Side-chain choices for a minibinder against nicotinamide-nucleotide adenylyltransferase

This site poses a problem of mixed chemistry. Arginines, histidines and exposed loop backbone lie close to hydrophobic side chains, so a binder has to cover nonpolar surface while compensating the polar groups it takes out of water. The target was nicotinamide-nucleotide adenylyltransferase from Methanosphaerula palustris, and the binder was a helical miniprotein of 79 residues. All structures and binding effects here are computed estimates that still need experimental testing.

Target sequence: MGRAFYIGRFQPYHYGHQSVLKRIAETADEIIIGIGSAQLSHEVNNPFTAGERVLMITRALAHLDCPYYVIPIEDIQRNALWVAHVRSMTPPFDRVYSSNPLVVRLFAEVGISVESPSMYERETHCGTAIRELMLNGEPWEDRVPPAVVSVIREIDGVERLQQIAGSD

Starting binder: GKARFKELMKDLEENLLQMDDDDAEEAIDEMFELIKQDPSFLDMHGRKVEQNKAEGKPDKAEYLSAVYDVLLSRWEAAQ

Each step mutated the parent sequence, meaning the best binder up to that point, and was compared with it. Mutations were carried forward only when the variant became the new parent.

Step 1. L17->F put an aromatic ring in the binder's first helix, where the leucine had rested against target W82, L102 and L106. The modelled interface was about as good as before, and the parent stayed. Phenylalanine still met target W82 and L102 but exchanged L106 for D75, suggesting that the extra bulk only redistributed the packing.

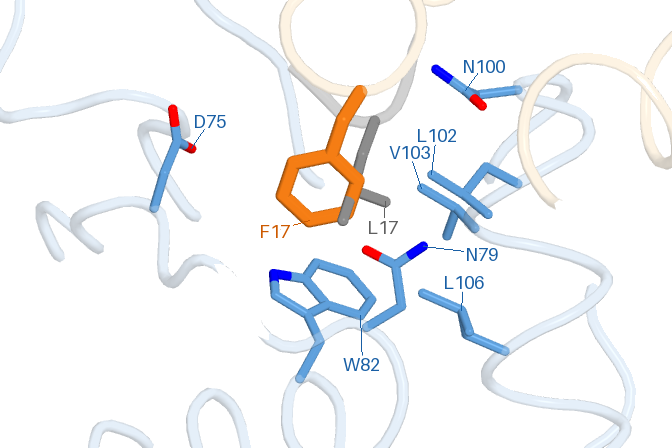
L17->F near target D75, W82, L102 and L106, with the old side chain gray, the new one orange and target residues blue. Only one of the repeated predictions is pictured each time, with dashes for its possible hydrogen bonds; the discussion ignores those that don't recur across predictions.

Step 2. D22->E, E25->W and D69->Y came together. Binder D22 had hydrogen-bonded to target H14 and touched C126, E25 had bonded to target S99, and D69 had formed a salt bridge with target R105. Predicted binding was essentially unchanged, so none was kept. The tryptophan spread across target S99, P101, M119 and R122, and the glutamate lay against R122 and C126, while the tyrosine found no lasting partner. Lost polar contacts, including those from binder D20 to the target backbone, may have offset the new packing.

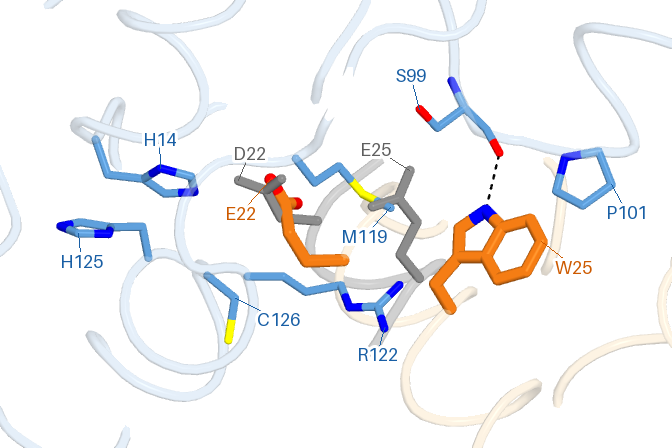
D22->E and E25->W with target H14, S99, P101, M119, R122 and C126.

Step 3. E26->V replaced a glutamate in the binder's second helix that had no stable contact with the target. The modelled interface improved greatly, and this became the parent sequence. Valine settled against target R122, E123 and C126. A compact nonpolar group probably suited the aliphatic parts of that loop, and removing a negative charge near target E123 may also have helped.

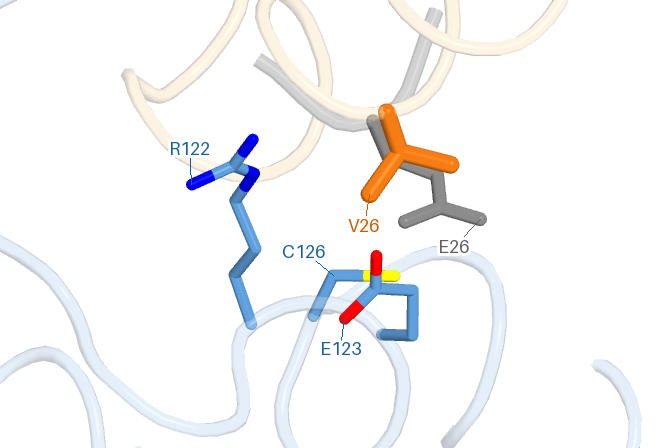
E26->V beside target R122, E123 and C126.

Step 4. L16->A, D23->E and A66->V were spread over the binder's first, second and fourth helices. The leucine had covered target N100, P101 and L102, the aspartate had paired with R9 and bonded to G127 and T128, and the alanine had touched P101 and L102. The variant was expected to be a weaker binder and was dropped. Binder A16 retained only its backbone bond to target N100, E23 gained target R131 but lost G127, and V66 reached target R105. Either the lost packing or the altered hydrogen bonding could have been responsible.

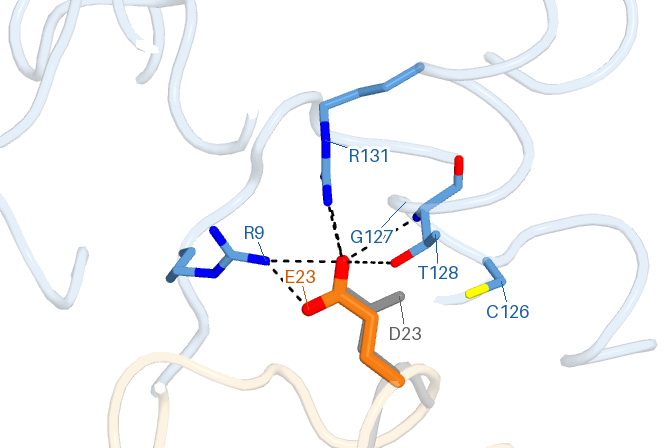
D23->E among target R9, G127, T128 and R131.

Step 5. D59->S shortened a residue in the binder's fourth helix that had leaned on target N79. This was expected to hurt badly, so the aspartate stayed. Serine hardly reached N79, and elsewhere binder D20 lost its salt bridge to target R9. The aspartate's reach or charge may have helped seat the binder, although the small local change does not fully explain so large a penalty.

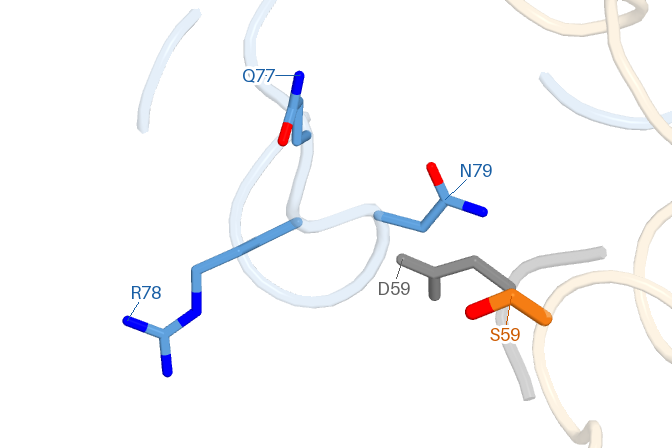
D59->S next to target Q77, R78 and N79.

Step 6. A66->V was now made alone, at the binder position facing target P101 and L102. It was expected neither to help nor to hurt, and was not kept. Valine added contact with target R105, while binder S65 lost its hydrogen bond to that arginine. This apparently even trade points toward L16->A, D23->E or a combined effect as the source of the loss in step 4.

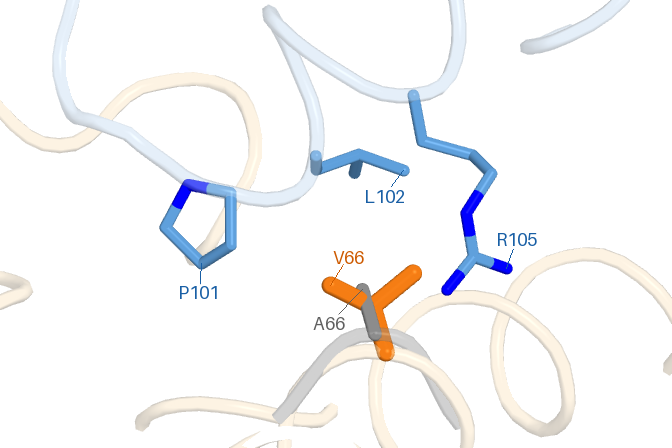
A66->V facing target P101, L102 and R105.

Step 7. D21->Y changed the start of the binder's second helix, where aspartate had hydrogen-bonded to target S98 and the backbone of S99 and N100. The modelled interface deteriorated, and the parent was retained. The binder shifted, with tyrosine lying against target I7, G8, G36, W82 and V103, and binder L16 losing its hold on target N100 and P101. The ring's packing apparently could not replace the positioning supplied by a short carboxylate.

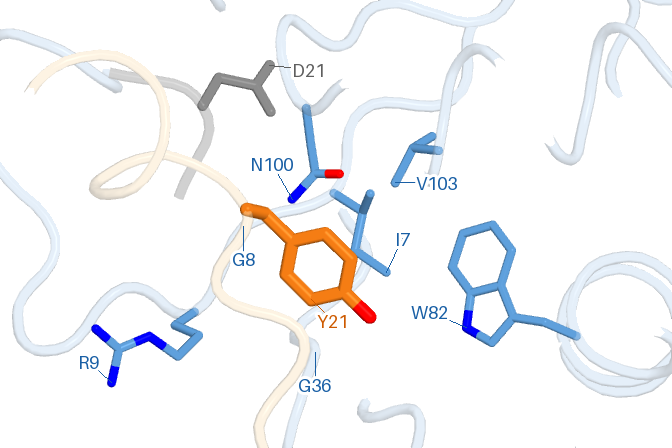
D21->Y, with the old binder laid onto the new pose, near target I7, G8, G36, W82 and V103.

Step 8. L17->I, Q18->Y and D22->E were combined. The leucine had touched target W82, L102 and L106, the glutamine's backbone had bonded to R9, and the aspartate had met H14, R122 and C126. Expected binding stayed level, leaving the parent in place. Isoleucine traded target L106 for V103, tyrosine bonded to target Q77 and the I76 backbone, and glutamate bonded to target H14 and H17. Losses elsewhere, including the salt bridge from binder D23 to target R9, may have cancelled these gains.

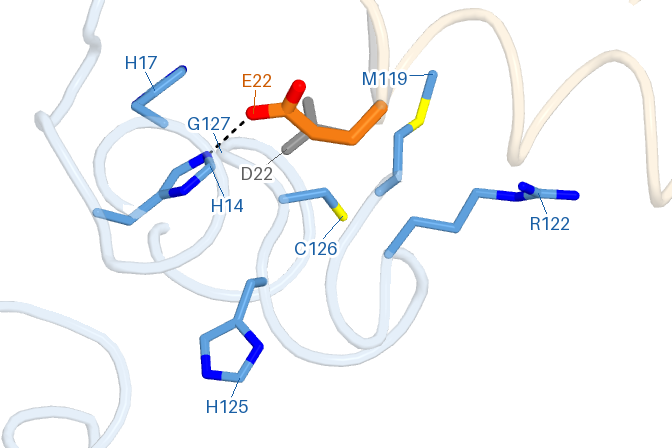
D22->E with target H14, H17, R122 and C126.

Step 9. Q18->V, D20->F and D21->P altered the turn between the binder's first two helices. Binder Q18 had bonded to target R9, and D21 to the target's S98 to N100 loop. Between them, D20 had paired with target R9 and bonded to H17 and the R9 and F10 backbone. A much weaker binder was expected, and the set was discarded. In a shifted pose, phenylalanine lay against target G8 and G36, while valine and proline made only glancing contacts. Removing both carboxylates probably dismantled the polar network, though no single mutation can be blamed.

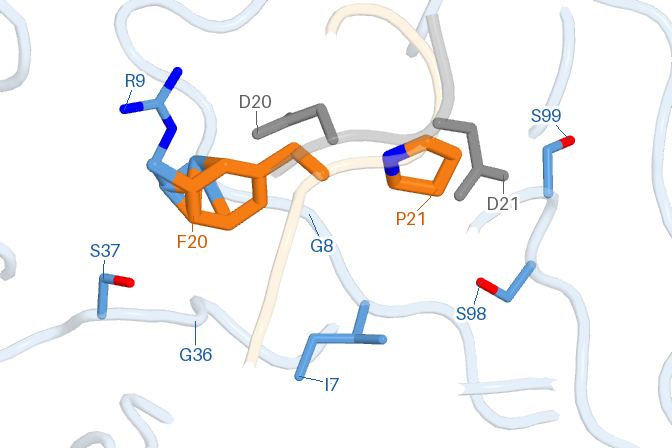
D20->F and D21->P near target G8, R9, G36, S98 and S99.

Step 10. D22->L, E25->D and V70->R came next. Binder D22 had contacted target H14, R122 and C126, E25 had bonded to target S99 and paired with R122, and V70 had rested on target P101. The modelled interface deteriorated sharply, so nothing was carried forward. Leucine touched only target G16, the shorter acid lost the R122 salt bridge, and arginine kept P101 while bonding to the S99 backbone. Losing the bond to target H14 is one plausible cause, but it was not isolated.

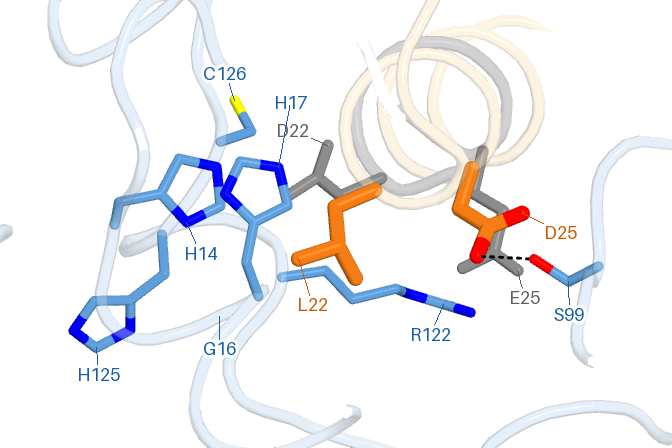
D22->L and E25->D among target H14, G16, S99 and R122.

Step 11. L16->W enlarged the binder residue that had packed against target N100, P101 and L102 and bonded to N100 through its backbone. The mutation was expected to help and entered the parent sequence. Tryptophan itself only grazed target N79 and L102, so its own contacts do not explain the gain. The benefit may have come from its neighbours: binder Q18 gained packing and a side-chain bond with target R9, while binder L17 left its hydrophobic patch for target Q77.

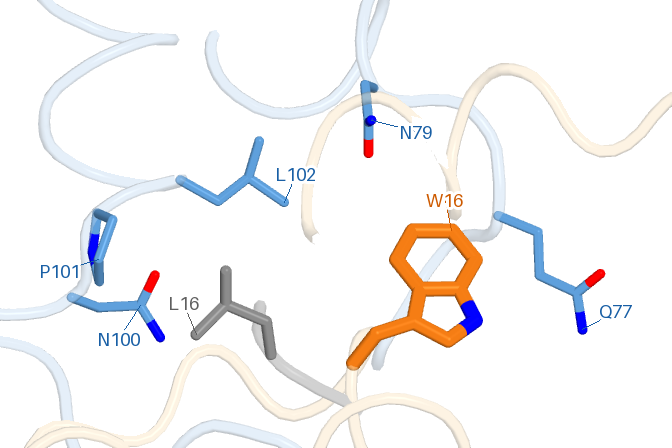
L16->W near target N79, N100, P101 and L102.

Step 12. Q18->Y replaced the binder glutamine that now bonded to target R9 and lay against R9, S37 and L40. The result was expected to be a weaker binder and was set aside. Tyrosine instead met target D75 and W82 and bonded to the I76 backbone, while binder M19 lost contact with target W82 and L102. In this parent, a flexible amide beside the arginine seems to have been worth more than the ring.

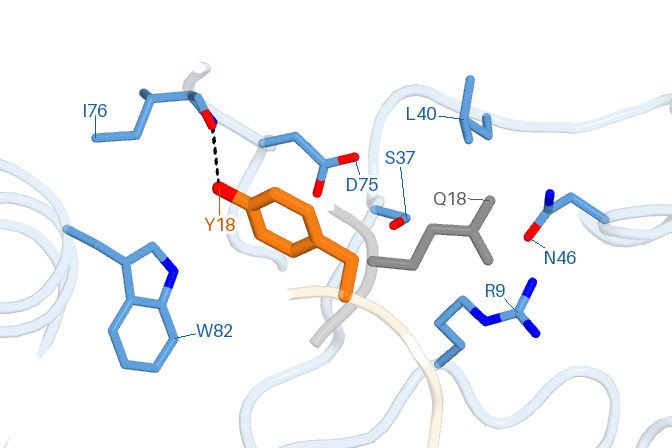
Q18->Y with target R9, S37, L40, D75, I76 and W82.

Step 13. Y63->E placed an acid in the binder's fourth helix, where tyrosine had packed against target L102. The modelled interface deteriorated severely, and the parent stayed. Glutamate still touched L102 and gained a hydrogen bond to target N79, but binder Q18 lost its bond to target R9. A likely cost was partly burying a charge beside a leucine, close to the binder's own acidic D59 and E62.

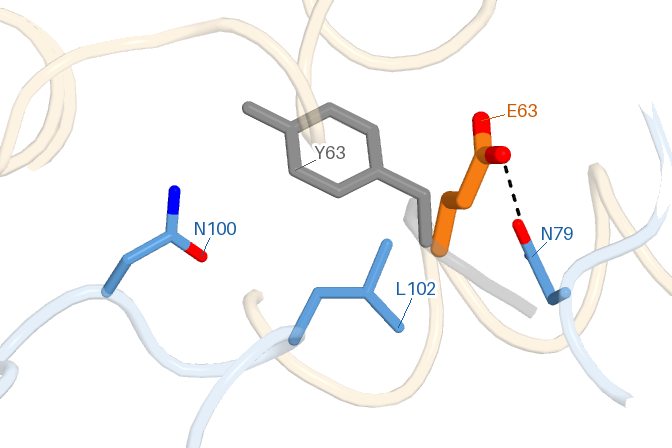
Y63->E beside target N79, N100 and L102.

Step 14. D29->A removed a carboxylate in the binder's second helix that had formed a salt bridge with target R122. There was little change in predicted binding, and the mutation was not adopted. Alanine had no persistent target contact, while the backbone of binder D21 picked up a bond to R122. The salt bridge seems to have contributed little overall, as is common when water competes for both charges.

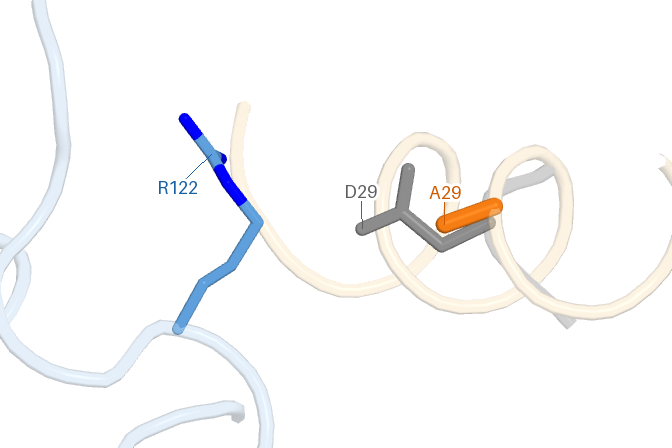
D29->A and target R122.

Step 15. W16->L, E25->M and Y63->N were made together. The tryptophan had skimmed target N79 and L102, the glutamate had bonded to S99 and paired with R122, and the tyrosine had touched L102. This variant was expected to be a stronger binder and became the parent sequence. Binder L16 regained target N100, P101 and L102, and L17 returned to its hydrophobic patch. Methionine lay against target M119 and R122. Asparagine bonded to target N79 as glutamate had in step 13, but without a charge, which may have suited the position better. The credit belongs to the combination.

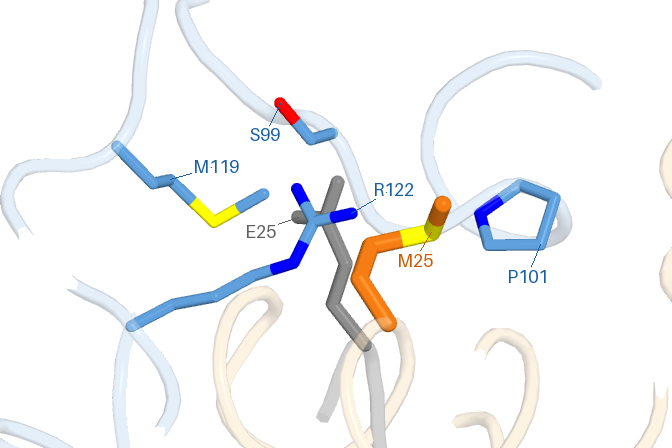
E25->M near target S99, P101, M119 and R122.

Step 16. V70->T introduced a hydroxyl where the binder's valine had rested on target P101. The modelled interface held roughly steady, and valine was retained. Threonine only brushed the proline, and binder S65 lost its backbone bond to target R105, suggesting that neither contact was decisive.

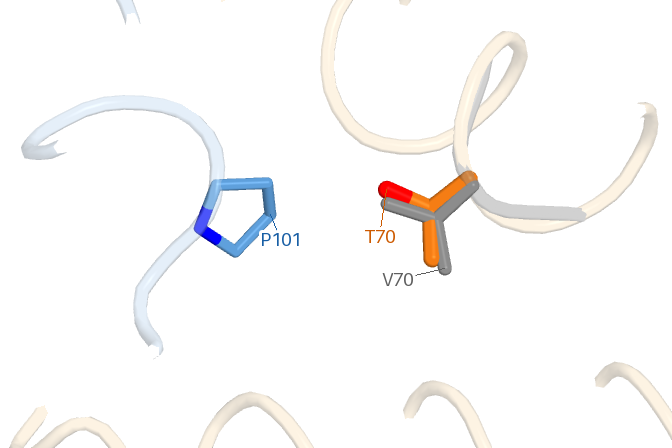
V70->T beside target P101.

The best design overall came from step 15. It differed from the start by E25->M, E26->V and Y63->N, had a confidently predicted interface and was expected to be a much stronger binder.

Final binder: GKARFKELMKDLEENLLQMDDDDAMVAIDEMFELIKQDPSFLDMHGRKVEQNKAEGKPDKAENLSAVYDVLLSRWEAAQ

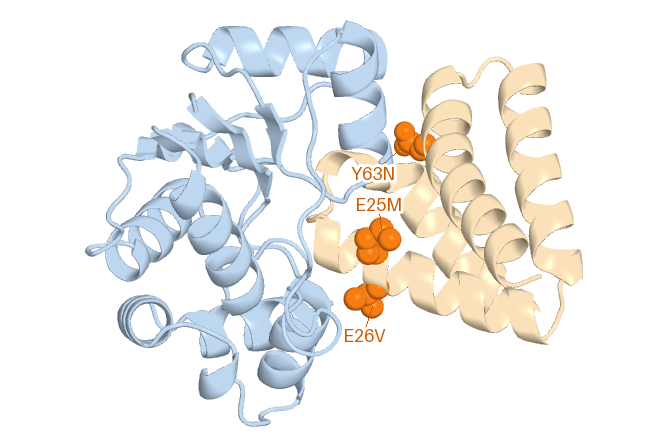
The whole final complex, with the target pale blue, the binder pale orange and the side chains that differ from the start as orange spheres.

For this target, the predictions favored a run of short acids at binder positions 20 to 23. D20 engaged target R9, F10 and H17, D21 the target's S99 loop, D22 target H14, and D23 target R9, G127 and T128. Variants with aromatic or nonpolar residues at positions 20 to 22 all fared worse, although only D21->Y was tested alone. Glutamate at 22 was tolerated in combinations.

Around that polar centre, the predictions favored nonpolar packing. Valine at binder position 26, against the target's R122 loop, gave the clearest single gain, and methionine at 25 belonged to the best combination. Binder leucines 16 and 17 covered the target patch around W82, P101 and L102, though tryptophan at 16 also helped in one background.

Facing target N79, the preferred design kept aspartate at binder position 59 and a neutral residue at 63. Serine at 59 and glutamate at 63 were the substitutions to avoid there. Extra bulk at binder positions 17, 18 or 66 brought no predicted benefit, while alanine at 29 and threonine at 70 made little difference.